# Nanobody mutations against a Brasilonema effector-associated domain-containing protein

The target is an effector-associated domain-containing protein from Brasilonema, possibly just one domain of it.

Target sequence: MWGITGSQSSAQQKPTELWFNGDRLQQFHKALLSAFPTTAKLKQMVRFKLDENLEAIAGGANHSEVVSNLIEWADAEGRLEELLTAARKDNPGNPALKRFDEQMRGG

Starting nanobody, numbered sequentially: QVQLQESGGGLVQAGGSLRLSCAASGNIDNIYYVGWYRQAPGKEREFVAGIRFLSTNYADSVKGRFTISRDNAKNTVYLQMNSLKPEDTAVYYCAARRFFSPVHYWGQGTQVTVSS

Predicted starting complex, target first:
Amino acid sequence: MWGITGSQSSAQQKPTELWFNGDRLQQFHKALLSAFPTTAKLKQMVRFKLDENLEAIAGGANHSEVVSNLIEWADAEGRLEELLTAARKDNPGNPALKRFDEQMRGG
Amino acid sequence: QVQLQESGGGLVQAGGSLRLSCAASGNIDNIYYVGWYRQAPGKEREFVAGIRFLSTNYADSVKGRFTISRDNAKNTVYLQMNSLKPEDTAVYYCAARRFFSPVHYWGQGTQVTVSS
């Protein structure tokens, strides 16, 4: 429980908002849409990297809604970090996903 | 460097309410999780309530009575405690965790005392 303090951040011009919030949600949503522009590509990543059936965990009327519901599922399951890691491994060259990953790691 | 400051504790009669605040400052950009924990004298510290990106969770002993919430503009997480019981008497701590880090930052605690 007691541990080492967190890393330093130099993001001086960030908004005063504290927590993982709606802006972060939108950034992650956009990054996942960029990296996985179709539900078929997203389903492959979820199957191969998370061992989950996308249709069982995140329904939706369209791809954008499916991505939103996947993020919500991962957050509720405490697997949001795992989702980002899996996405990065599956599409390591995607710039939006790389930028989001770097922000979330404190850089 | 994350600093957490709890406030809002005090003495209240059974059946009453209190609202605790956990104000965060420092390098808080990637704080992902904030939780409330409590420790009664001679007892282990126990989980009370937690809030992540979109989800909240509660210990069974407080479900329906306590509500965790946040105000991102004020960098503050709240614990609304209703229908308080003497067994809720404890020092309440908030804790925060960064994304991708196992390390928790702890506040100093605030005393809640519920009298019969």

All structures and binding changes here are computed predictions, not experimental observations.

## I28Y + I31T + F53P

This mutant is predicted to bind far worse than the starting design, the first template. No reliable pose emerges. Binder Ile28 and Ile31 normally touch target Leu18 and Trp19, while Phe53 lies against target Phe20, Leu25 and Leu80. Threonine and proline probably cover these hydrophobic surfaces less well.

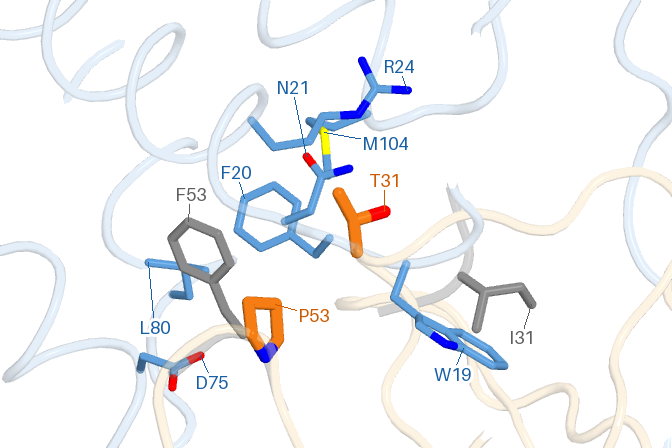
F53P and I31T overlaid on the template pose near target Trp19, Phe20 and Leu80, with old side chains gray, new ones orange and target residues blue. In every panel, a dashed line is a polar contact in that particular model; the text goes by what most predictions agree on, which may be fewer bonds.

## D29S + R52A + V103L

Predicted binding is reduced. Serine cannot keep binder Asp29's salt bridge to target Arg24, and alanine loses Arg52's hydrogen bonds to the backbone of target Asp75 and Ala76. Leu103 only grazes the target, and the pose shifts.

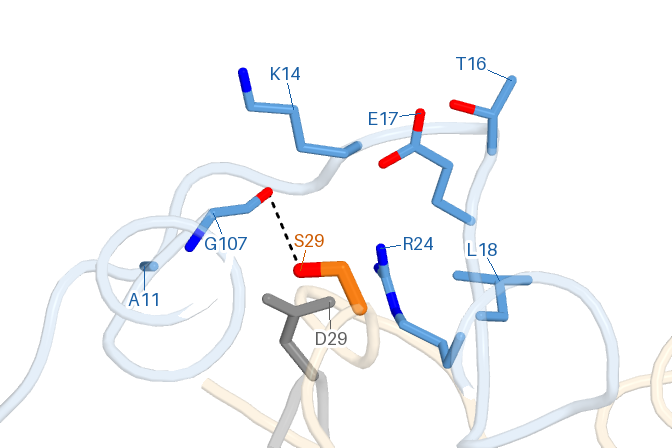
D29S near target Glu17, Leu18 and Arg24.

## R52S + P102D + V103P

The calculation favors this mutant, which becomes the template. Binder Ser52 keeps a hydrogen bond to the backbone of target Asp75 and also bonds to its side chain. As the pose shifts, binder Asn30 gains hydrogen bonds to target Arg24 and Gln103. A small hydroxyl-bearing residue plausibly suits this site, although CDR3 positions 102 and 103, which lack steady contacts, could contribute through loop shape.

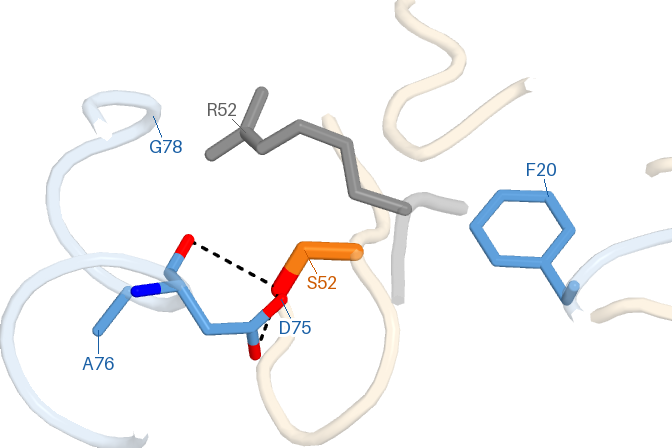
R52S near target Asp75 and Ala76.

## L54I + F99P

This pair is predicted to be very harmful. Unlike leucine, binder Ile54 misses target Leu25. Binder Phe99 spans target Leu80, Glu81, Leu84 and Met104, whereas proline reaches only Met104. Both losses suggest poorer hydrophobic burial.

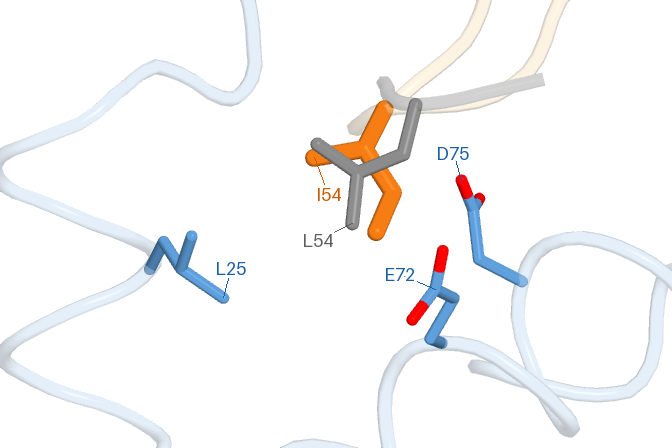
L54I beside target Leu25, Glu72 and Asp75.

## D29W + S52K + F100D

The calculation strongly disfavors this mutant and cannot place it reliably. The mutations remove binder Asp29's charge and Ser52's hydroxyl. They also replace Phe100, which rests against target Glu81, Leu84, Met104 and Arg105, with a carboxylate that Glu81 may repel.

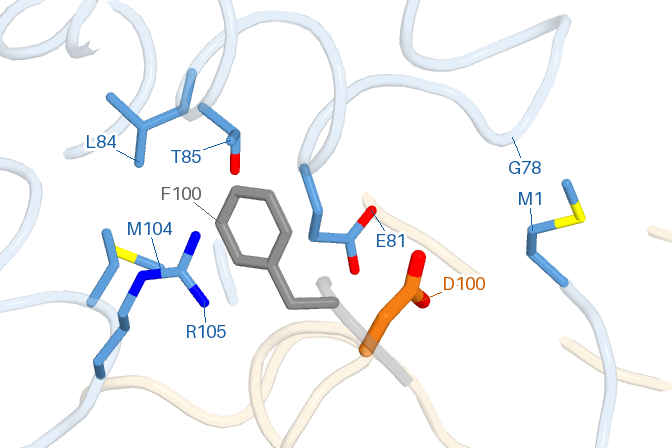
F100D near target Glu81, Leu84, Met104 and Arg105.

## I31K + Y33W + R98S

Predicted binding is greatly reduced, and the pose is uncertain. Binder Tyr33 and Arg98 hardly meet the target, but Ile31 sits against target Trp19 and Phe20. Burying a lysine there is a plausible cost, though it is not tested alone.

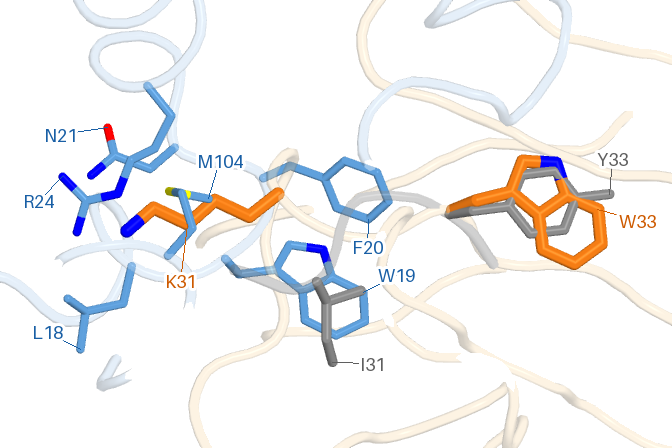
I31K and Y33W overlaid on the template pose near target Trp19 and Phe20.

## V34I + S55Y

This combination is computed to be unfavorable. Binder Tyr55 extends serine's contact with target Ala76 to Asp75 and hydrogen-bonds to Glu72. However, the pose shifts, and binder Ile34 loses valine's contacts with target Trp19 and Phe20. The new polar contact apparently cannot offset the lost packing.

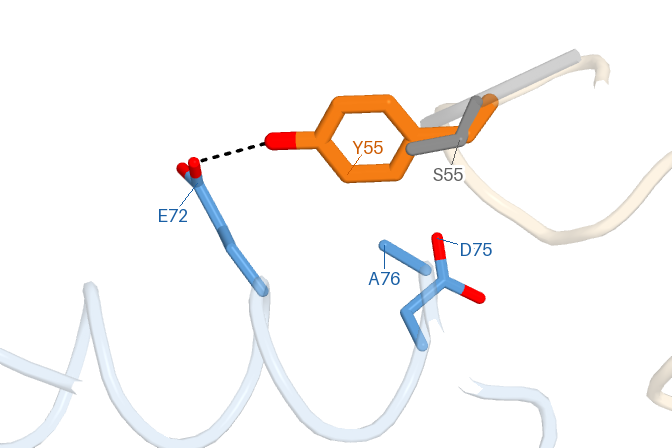
S55Y beside target Glu72, Asp75 and Ala76.

## D29H + V34I

The mutant is predicted to bind much worse. Binder His29 makes a backbone hydrogen bond to target Arg24 but no salt bridge. Ile34 touches target Trp19 and again misses Phe20, suggesting that even one extra carbon fits poorly.

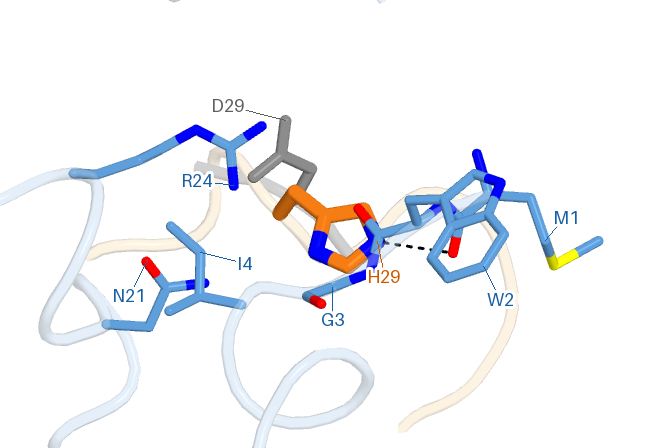
D29H near target Asn21 and Arg24, with the template overlaid on the mutant pose.

## D29Q + S52K

These mutations are strongly disfavored by the calculation. In a shifted pose, neutral Gln29 touches target Thr16 instead of pairing with Arg24. Binder Lys52 bonds to the backbone of target Asp75 and Ala76, as the original arginine does, but lacks serine's bond to the Asp75 side chain.

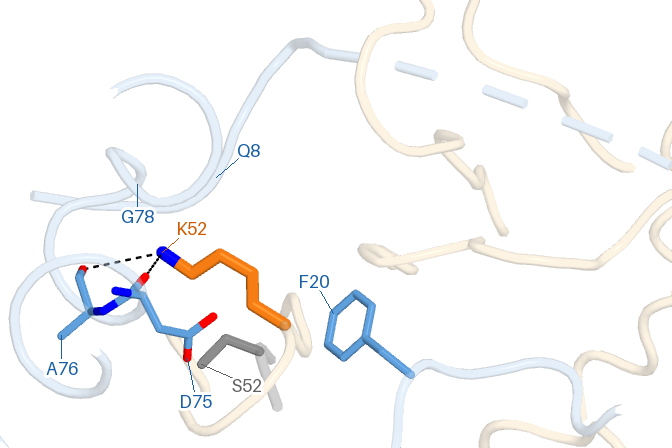
S52K near target Asp75 and Ala76.

## D29F + L54G

Predicted binding is sharply reduced. Binder Phe29 trades the salt bridge for contact with target Gln103 and Gly106 as the pose moves. Gly54 retains the backbone hydrogen bond to target Asp75 but has no side chain to cover Leu25 and Glu72.

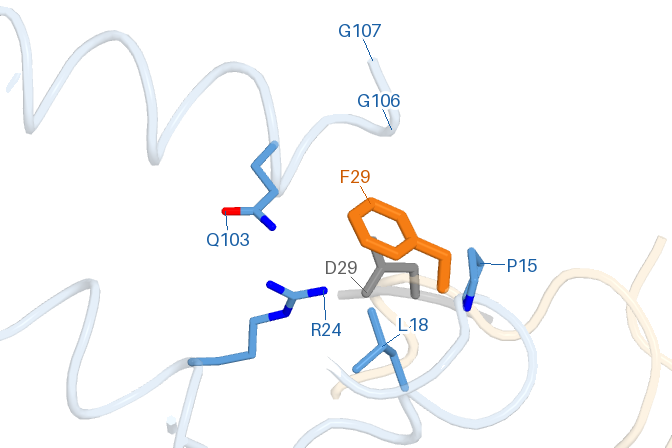
D29F near target Arg24, Gln103 and Gly106.

## I28K + L54Y

This mutant is predicted to bind better and becomes the template. Binder Lys28 still touches target Trp19, probably through its aliphatic stem. Tyr54 keeps leucine's contacts with target Leu25, Glu72 and Asp75, and its ring and hydroxyl may suit this partly hydrophobic, partly acidic surface. Elsewhere, binder Ile31 gains a backbone hydrogen bond with target Phe20, and binder Tyr32 bonds to target Glu81. Neither mutation can be credited alone.

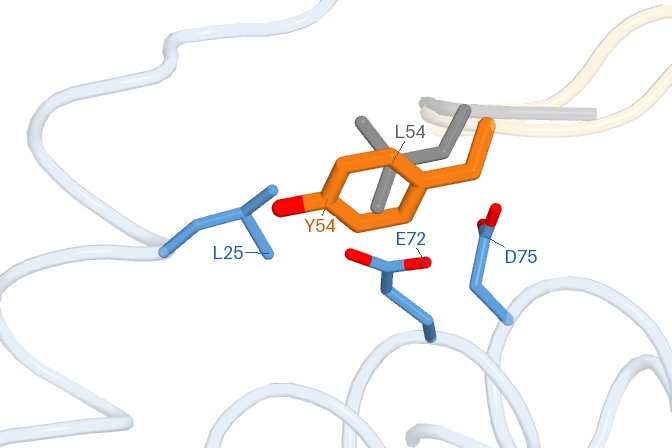
L54Y beside target Leu25, Glu72 and Asp75.

## D29H + N30G + V34I

This trio is computed to be highly unfavorable, yielding no dependable pose. It repeats D29H + V34I and also removes binder Asn30's amide, which hydrogen-bonds to target Arg24 and the backbone of Gln103 and Met104. Both side chains that hold Arg24 are thus gone.

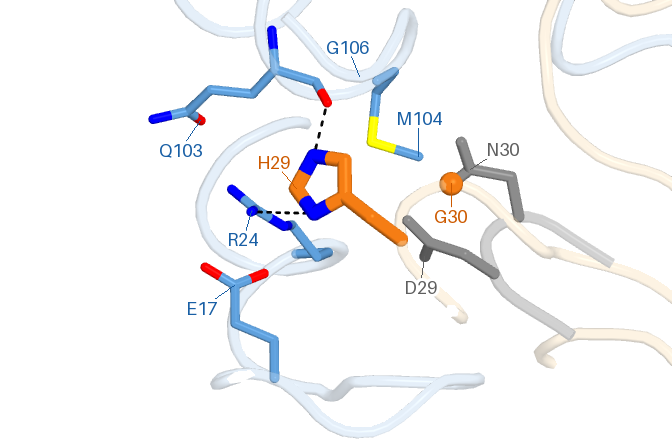
D29H and N30G near target Arg24, Gln103 and Met104.

## Y32H + V34Y

The calculation strongly disfavors the pair and finds no convincing placement. Histidine shortens binder Tyr32, which hydrogen-bonds to target Glu81. Tyrosine is far bulkier than binder Val34 and may crowd target Trp19 and Phe20.

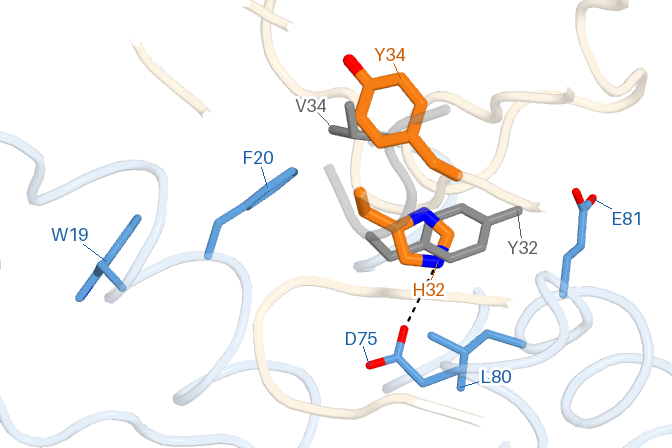
Y32H and V34Y near target Trp19, Phe20 and Glu81.

## N30R + Y32R + F53L

This mutant is predicted to bind far worse, with its pose unresolved. Binder Arg30 would bring a positive charge near target Arg24, and Arg32 replaces the tyrosine ring lying against target Glu81. Leucine may underfill binder Phe53's site among target Phe20, Leu25 and Leu80.

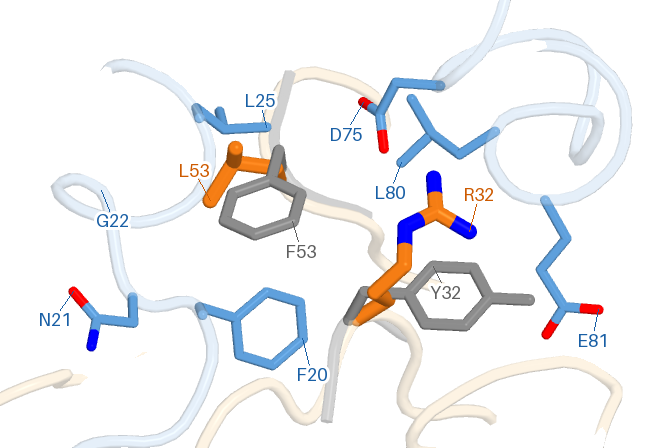
F53L and Y32R overlaid on the template pose near target Phe20, Leu25, Leu80 and Glu81.

## Y54N + R98P

These mutations are predicted to be very harmful, and no trustworthy pose results. Asparagine offers little of binder Tyr54's surface for covering target Leu25. Binder Arg98 only brushes target Glu81, but proline could distort the backbone leading into Phe99 and Phe100.

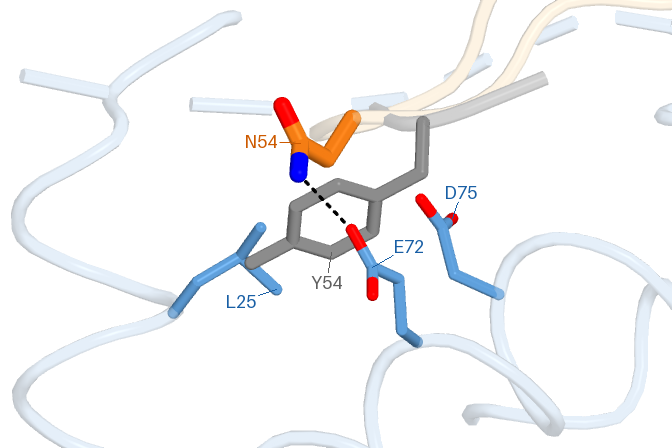
Y54N near target Leu25, Glu72 and Asp75.

## D29V + N30I + Y32H

Predicted binding is greatly reduced. Binder His32 keeps a hydrogen bond to target Glu81 in a shifted pose. Val29 loses the salt bridge, however, and Ile30 touches target Phe20, Arg24 and Met104 without asparagine's hydrogen bonds. Hydrophobic contact seems a poor substitute for this polar network.

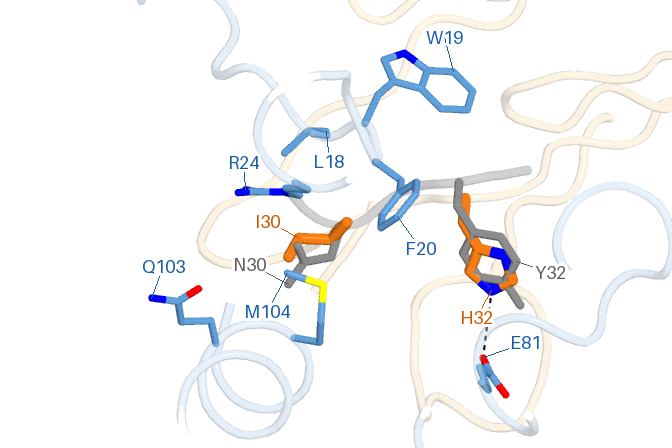
N30I and Y32H near target Phe20, Arg24, Glu81 and Met104.

## K28N + I51V + S52W

The combination is computed to be very unfavorable, and its placement is unreliable. Asparagine shortens binder Lys28, which lies against target Trp19, while Ile51 has little contact to lose. Tryptophan removes binder Ser52's hydroxyl and may be too bulky beside target Asp75.

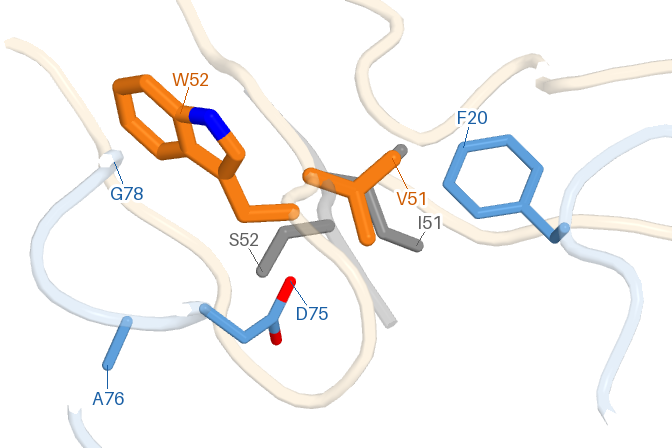
S52W and I51V overlaid on the template pose near target Phe20, Asp75 and Ala76.

## D29G + N57D + R98N

This mutant is predicted to bind much worse and has no credible pose. Binder Asn57 and Arg98 make little or no target contact, so contacts cannot explain their part. Glycine removes binder Asp29's salt bridge to target Arg24, the most evident loss.

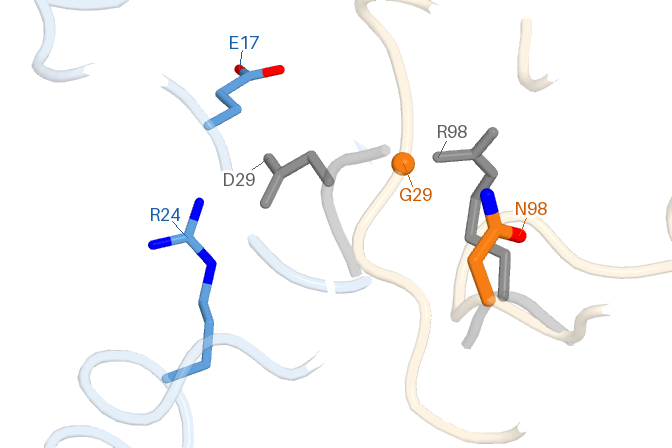
D29G and R98N overlaid on the template pose near target Glu17 and Arg24.

## What the predictions favor

The best design carries I28K + R52S + L54Y + P102D + V103P. It is predicted to bind far better than the starting nanobody, with moderate confidence in the modelled interface.

Final sequence: QVQLQESGGGLVQAGGSLRLSCAASGNKDNIYYVGWYRQAPGKEREFVAGISFYSTNYADSVKGRFTISRDNAKNTVYLQMNSLKPEDTAVYYCAARRFFSDPHYWGQGTQVTVSS

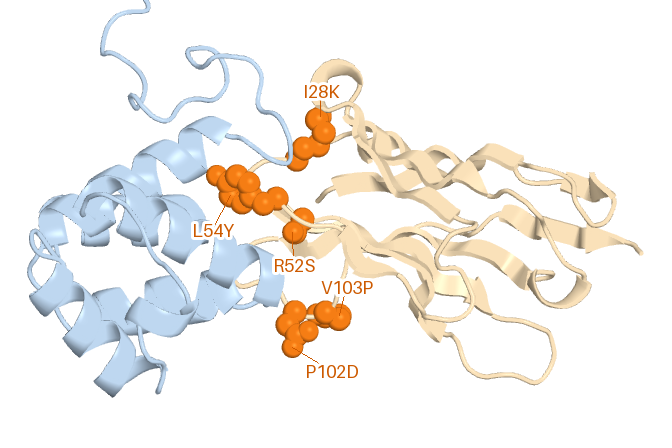
The final complex, with the target pale blue, the binder pale orange and side chains that differ from the start shown as orange spheres.

The predictions favor close, largely nonpolar packing around the target's Trp19 and Phe20 loop. The binder supplies this through Ile31, Val34 and Lys28, supported by framework Ala24, Arg70, Asn75 and Val77. Binder Phe53 covers target Phe20, Leu25 and Leu80, while Phe99 and Phe100 together cover target Leu80, Leu84 and Met104.

The target's charged residues appear to need specific partners. Target Arg24 pairs with a carboxylate at binder position 29 and an amide at 30. Every mutant replacing Asp29 is disfavored, although each carries other mutations. Near target Asp75, the calculation favors a small hydroxyl at binder position 52 and tyrosine at 54, with the backbone of 53 and 54 adding hydrogen bonds. Target Glu81 pairs with binder Tyr32, Arg97 and the Phe100 backbone.

Since no mutation is tested alone, the cautions are also inferences. The predictions argue against removing the charge at binder position 29 or the amide at 30, making 31 polar, enlarging 34 or 52, shrinking 54, and giving up the aromatic rings at 53, 99 and 100.